The target is a TrkA-N domain-containing protein from Lentzea, possibly a single domain of it: MTDHILVIGYGDTGRCAVNAVLAAQPDARLTVLDIDLFAVVEAMANGASAILGDGRDRCALDEAAIDAADRVIVAVPDDLAAFLITRAVRPYNPDAVIVVVIREAENHALFLSSDATSVHIRHPDELT

The starting antibody Fv, numbered sequentially along its heavy and light chains: VH: EVTLKESGPALVKPTQTLTLTCTFSGFSLSTPGVVAGWIRQPPGKALEWLANIFSNDQKAYNPSLKNRLTISKDTSKNQVVLTMTNMDPVDTATYYCARLGSRRRLVWGQGTMVTVSS VL: DIQMTQSPSSLSASVGDRVTITCLASEDIYERLAWYQQKPGKAPKLLIYAYNKLDSGVPSRFSGSGSGTDYTLTISSLQPEDFATYYCQQTLRTPLTFGGGTKVEIK

The two are predicted to dock like this:
Amino acid sequence: MTDHILVIGYGDTGRCAVNAVLAAQPDARLTVLDIDLFAVVEAMANGASAILGDGRDRCALDEAAIDAADRVIVAVPDDLAAFLITRAVRPYNPDAVIVVVIREAENHALFLSSDATSVHIRHPDELT
Amino acid sequence: EVTLKESGPALVKPTQTLTLTCTFSGFSLSTPGVVAGWIRQPPGKALEWLANIFSNDQKAYNPSLKNRLTISKDTSKNQVVLTMTNMDPVDTATYYCARLGSRRRLVWGQGTMVTVSS
Amino acid sequence: DIQMTQSPSSLSASVGDRVTITCLASEDIYERLAWYQQKPGKAPKLLIYAYNKLDSGVPSRFSGSGSGTDYTLTISSLQPEDFATYYCQQTLRTPLTFGGGTKVEIK
């Protein structure tokens, strides 16, 4: 069975996550969601499927097939945005493994109510 | 070495439909991550983004014009096509096709002037 | 939609002058801003991307600055080839809107 992995945010952290997934699970179905047009272009050039959209938006999450995702990696650079995205995602997929990467350790407590599976303060290449 | 060439009518009558074709040379529209699009510039006025199409056939349109625009691609001919309905003299402009290049850089065609007049 | 307000709409300057052009976004664009130079009859040429990064081959007299909603293009010592119209563009999200342009003319 092929894992469906959704990466939300394709900045430095998101690029690391995509590269780690492609190296560890080359057969995985990988989708990137980013609000930035050029980030989407770069993700596609790197071998991922990509959707232009806001990770808080239900239409964008539907287009990214959130209900079919086995794993969701939230890699946006803003920790409050990461929290809001995590809360938007969980109702769509109660069973998904939701991994959140944050920038500031003091924001870890914010995620105690977020229903994330795990929260990390480091590059996503250590998530595999 | 990458070139984009716009083709289509130079003159269109009001209410007619404009069809513009952009032919790409030096790379393939089927290449993953390719984005192609259209931008226009009325004489003496600002640039206006119209539409783009991704290699995976995802499309985006300028919301103020969305009911008038259709973008499509033909990968076998390496072409991107823009259709704009119900043309009006205010739509007189130079129309550019463009490709998103590496690192946030647009690669522009030469542009084609379209005049909408009786 | 993100509206881009560019000022001034035109300016007159002499060779050697320092020129500044301002671009205001209707909301935070997180430094996703490009600057273009356009000469009559030509397609726009990219000068600066990601608000302050010079495109390859662009002279160092061009610089970009700003944050949030406020961005500035600066030409430190205007040259004869710099008389052109300049546009900003937000590159955060579609529609990829442009400023109204600033025409730089010989005084």

All structures and binding outcomes here are computed predictions, untested by experiment.

Heavy Leu100, in CDR-H3, lies against target Leu37, Phe38 and Val41. Does Leu100→Phe give better predicted affinity than the starting design has?

Yes, better predicted affinity, and this design becomes the baseline. The ring keeps Leu37 and Phe38, and heavy Leu106 now meets Phe38, though light Leu96 leaves Leu37. A larger aromatic side chain probably suits this hydrophobic helix face.

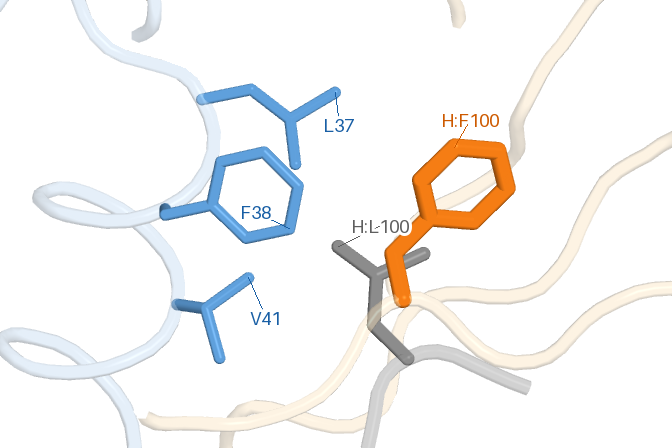
Heavy Leu100→Phe, with the old side chain gray, the new one orange, and target Leu37, Phe38 and Val41 blue. Dashes in these pictures mark polar contacts in a single prediction; the discussion ignores those that don't recur across predictions.

Heavy Lys59, in CDR-H2, has no stable target contact, while heavy Phe100 touches target Leu37 and Phe38. What do Lys59→Ile and Phe100→Tyr together do to predicted affinity?

They lower it. Ile59 makes no lasting contact, and Tyr100 keeps both partners. Heavy Arg104 gains a salt bridge to target Glu42, but heavy Val35 and Leu106 lose hydrophobic contacts. The hydroxyl may suit this nonpolar patch poorly, though neither mutation is tested alone.

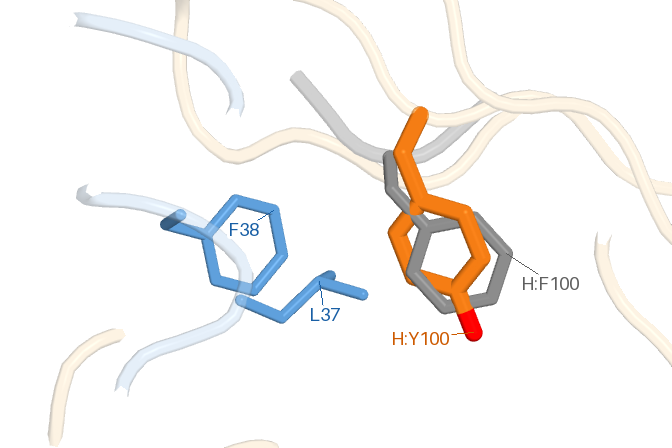
Heavy Phe100→Tyr beside target Leu37 and Phe38.

Heavy Phe54, in CDR-H2, nestles among target Leu37, Val40, Met44 and Leu52. Suppose someone swaps in Phe54→Tyr. Would that be an upgrade for predicted binding?

No, a large downgrade. The binder can no longer be placed reliably on the target, so its contacts are unknown. This hydrophobic site may have neither room nor a partner for a hydroxyl.

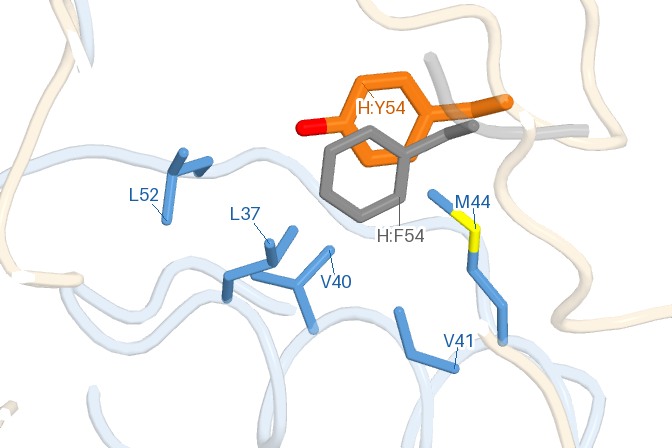
Heavy Phe54→Tyr with target Leu37, Val40, Val41, Met44 and Leu52.

Light Arg32, in CDR-L1, forms a salt bridge with target Asp36. What does Arg32→Asn do to modelled binding?

Nothing notable; it holds steady, and the baseline keeps arginine. The shorter, neutral asparagine only grazes Asp36. The bridge seems dispensable here, perhaps because heavy Arg104 also pairs with that aspartate.

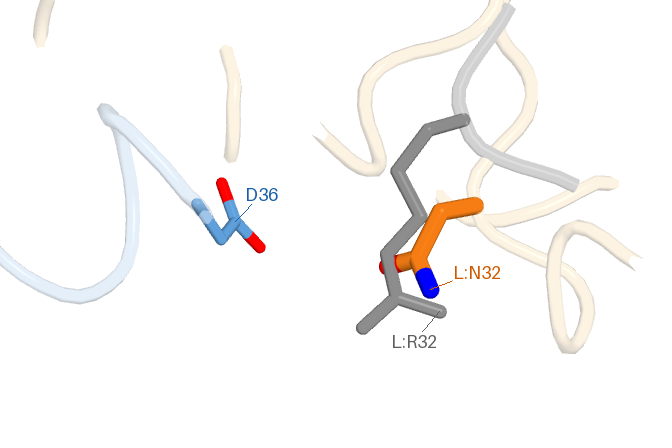
Light Arg32→Asn near target Asp36.

Heavy Ala60, in CDR-H2, just brushes target Leu52. After Ala60→Ile, is the binder predicted to attach better?

No, about as before, so alanine stays. Isoleucine rests against Leu52, while heavy Asn56 replaces heavy Gln58 in hydrogen bonding to the backbone of target Ala50. The contacts appear to rearrange without net benefit.

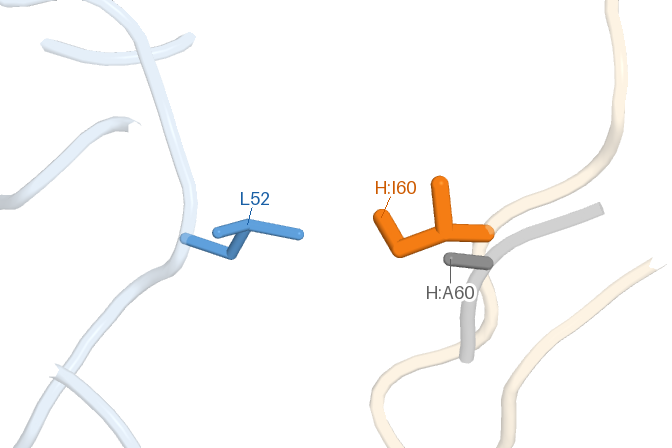
Heavy Ala60→Ile next to target Leu52.

Heavy Val35, in CDR-H1, contacts target Leu37 and Val41, and heavy Ala102's predecessor, Ser102 in CDR-H3, skims target Glu42. Do Val35→Ala and Ser102→Ala make this a weaker binder in the prediction?

Not weaker; it is predicted to be stronger, in fact, and both mutations enter the baseline. Both alanines touch the target only lightly, but heavy Phe54 now reaches Val41. Trimming bulk may let the helix settle closer, though this design cannot separate the two effects.

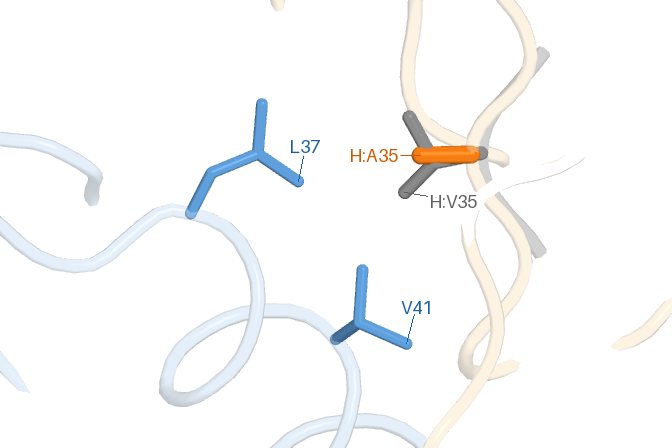
Heavy Val35→Ala with target Leu37 and Val41.

Heavy Leu106, in CDR-H3, leans on target Phe38. Does Leu106→Glu give better predicted affinity than the baseline has?

Yes, better, and the mutation is carried forward. Glutamate hardly reaches Phe38, heavy Phe100 loses target Leu37, and heavy Arg104 loses its bridge to target Asp36. Meanwhile light Tyr30 gains a hydrogen bond to target Asp78. That bond may help, but the contacts do not fully explain the gain.

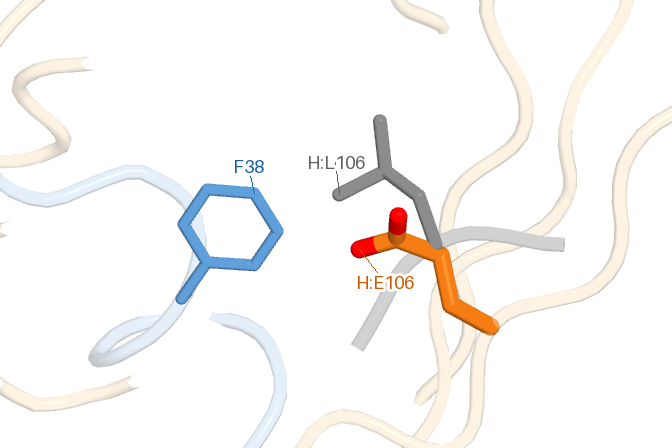
Heavy Leu106→Glu beside target Phe38.

Light Arg93, in CDR-L3, lies along target Ile35. What does Arg93→Phe do to expected affinity?

It lowers it. The ring still touches Ile35, and contacts form between heavy Phe100 and target Val41 and between light Thr94 and target Leu37. Nothing in these contacts accounts for the decline.

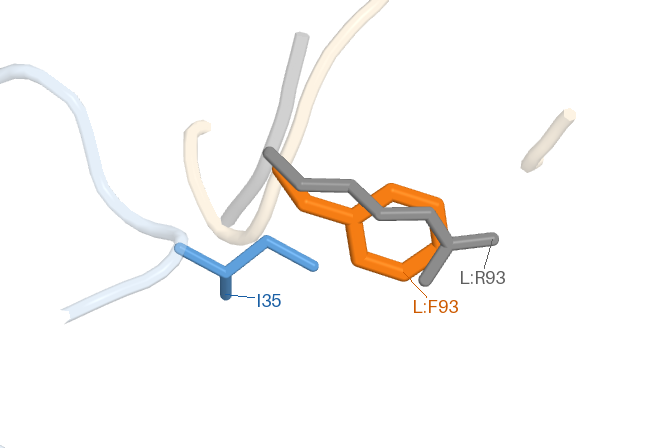
Light Arg93→Phe near target Ile35.

Heavy Phe54 now touches target Leu37, Val40, Val41, Met44 and Leu52, and the backbone of heavy Arg103, in CDR-H3, hydrogen bonds to target Glu42. Suppose someone swaps in Phe54→Leu and Arg103→Gly. Would that upgrade predicted binding?

Yes, an upgrade, and the pair joins the baseline. Leu54 keeps only Val40 and Met44, but heavy Phe100 picks up Leu37 and Val41, and heavy Gln58 settles against Leu52. Glycine preserves the Glu42 bond, which needs no side chain. A smaller hydrophobe may let its neighbours fit better, though either mutation could be responsible.

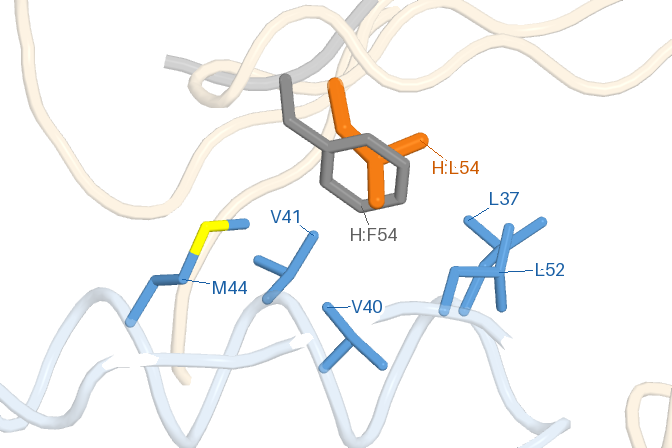
Heavy Phe54→Leu among target Leu37, Val40, Val41, Met44 and Leu52.

Heavy Ala102 sits at the fringe of target Val41, Glu42 and Ala45. What does the reversal Ala102→Ser do to computed binding?

Nothing notable, and alanine remains. Serine hydrogen bonds to Glu42, perhaps merely replacing bonds to water. This hints that heavy Val35→Ala mattered more in the earlier pair, although the surroundings have since changed.

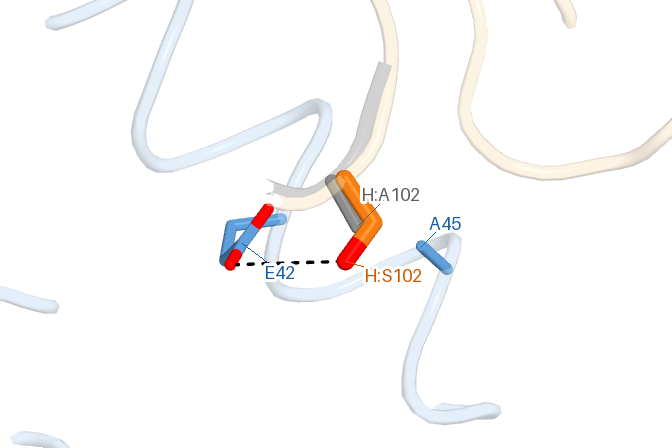
Heavy Ala102→Ser with target Glu42 and Ala45.

Heavy Asn56, in CDR-H2, touches target Met44 and hydrogen bonds to the backbone of target Ala50. After Asn56→Val, is the binder expected to attach better?

No, it is expected to attach less well. Valine finds no stable contact, and heavy Leu54 loses Met44. Heavy Gln58 takes over the Ala50 bond but stops packing against target Ile51 and Leu52. The target strand likely favors a polar partner here, which valine cannot supply.

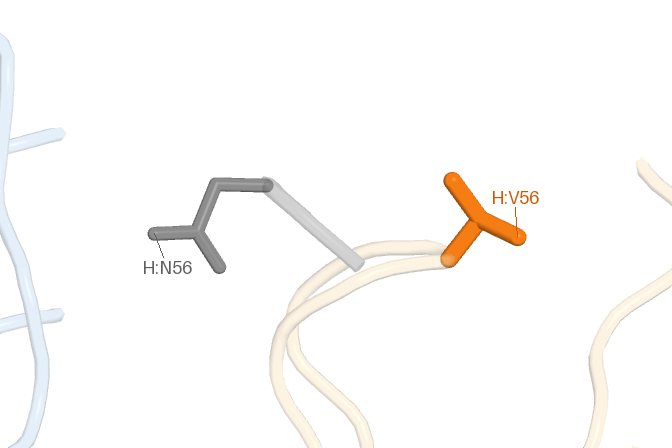
Heavy Asn56→Val, with the old binder laid onto the new pose and no target residue close enough to draw.

Heavy Gly33, in CDR-H1, makes glancing contact with target Val41, Met44 and Ala45. Does Gly33→Ile make this a weaker binder in the prediction?

Yes, a weaker predicted binder. Isoleucine gains no steady hold, and heavy Phe100 loses target Leu37 and Val41. The branched side chain may distort the loop or displace the helix.

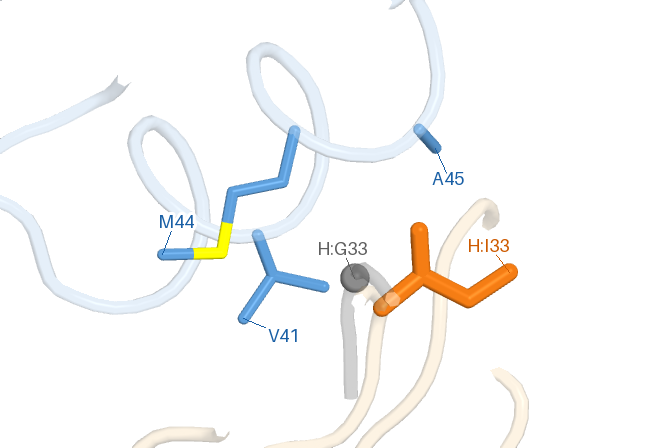
Heavy Gly33→Ile near target Val41, Met44 and Ala45.

Heavy Arg104, in CDR-H3, rests on target Phe38. Light Tyr30, in CDR-L1, lies against target Pro77 and Asp78, hydrogen bonding to the latter. Do Arg104→Val and Tyr30→Asn give better predicted affinity than the baseline has?

No, far poorer predicted affinity. Val104 has no lasting contact, Asn30 only brushes Pro77, and heavy Gly103 loses its bond to target Glu42. The shorter side chains probably fail to reach their partners, though their separate shares are unknown.

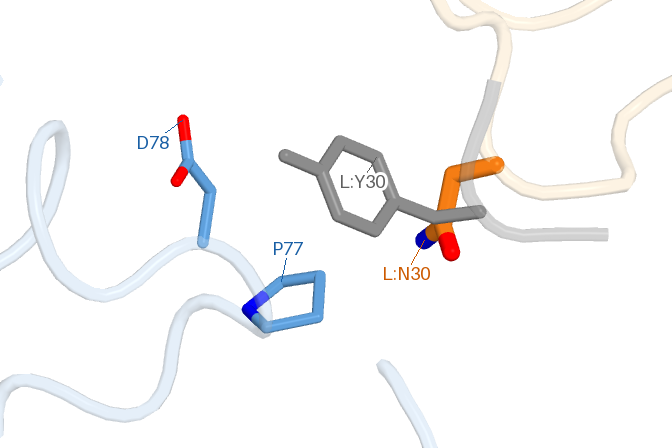
Light Tyr30→Asn beside target Pro77 and Asp78.

Heavy Gly33 still skims target Val41, Met44 and Ala45, and light Thr91, in CDR-L3, contacts target Phe38. What do Gly33→Tyr and Thr91→Phe do to predicted affinity?

They lower it sharply. Tyr33 meets Met44 and Ala45, and Phe91 keeps Phe38, but heavy Leu54 and Asn56 lose Met44, and heavy Phe100 loses target Leu37. Either ring could be crowding out established contacts; the isoleucine result also suggests that bulk suits heavy position 33 poorly.

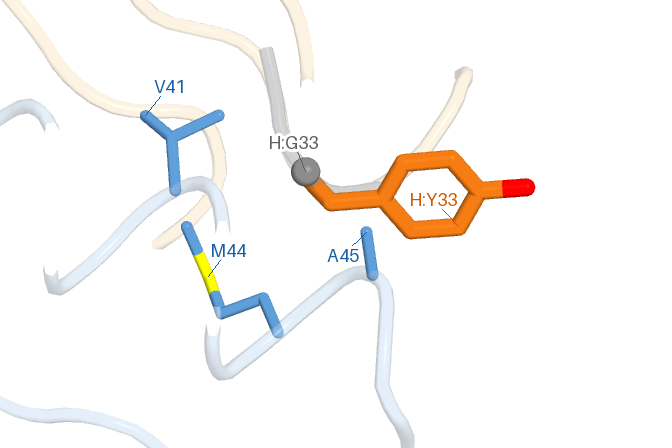
Heavy Gly33→Tyr with target Val41, Met44 and Ala45.

The best design carries heavy Val35→Ala, Phe54→Leu, Leu100→Phe, Ser102→Ala, Arg103→Gly and Leu106→Glu. Its interface is modelled with confidence, and it is predicted to bind far better than the start: VH: EVTLKESGPALVKPTQTLTLTCTFSGFSLSTPGVAAGWIRQPPGKALEWLANILSNDQKAYNPSLKNRLTISKDTSKNQVVLTMTNMDPVDTATYYCARFGAGRREVWGQGTMVTVSS VL: DIQMTQSPSSLSASVGDRVTITCLASEDIYERLAWYQQKPGKAPKLLIYAYNKLDSGVPSRFSGSGSGTDYTLTISSLQPEDFATYYCQQTLRTPLTFGGGTKVEIK

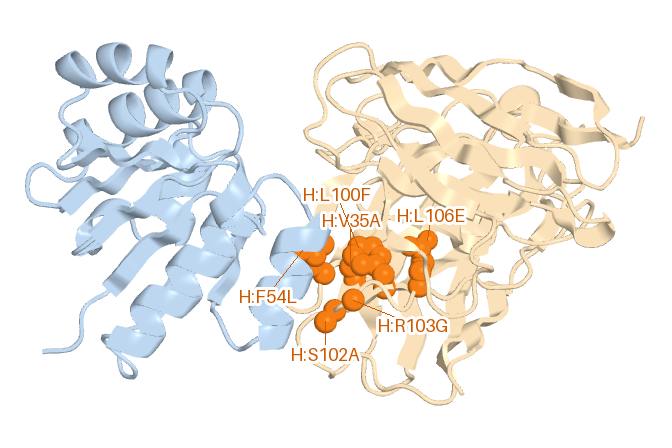
The whole final complex, with the target pale blue, the binder pale orange, and side chains that differ from the start as orange spheres.

The predictions favor nonpolar cover for the target helix bearing Leu37, Phe38, Val40, Val41 and Met44: phenylalanine at heavy 100 and a hydrophobe such as leucine at heavy 54, supported by light Thr91 and Leu96. They favor small residues nearby, with glycine at heavy 33 and probably alanine at heavy 35, and prefer glutamate to leucine at heavy 106.

Around that core, heavy Asn56 and Gln58 offer amides to the backbone of the target strand at Ala50 and Leu52, while heavy 103 reaches target Glu42 through its own backbone. Light Tyr30 and heavy Arg104, tested only together, are best kept, as is light Arg93. Light 32 and heavy 60 and 102 tolerate the alternatives tried.

The predictions disfavor tyrosine at heavy 54 and possibly heavy 100, bulk at heavy 33, valine at heavy 56 and phenylalanine at light 93. An added contact alone does not reliably improve predicted binding.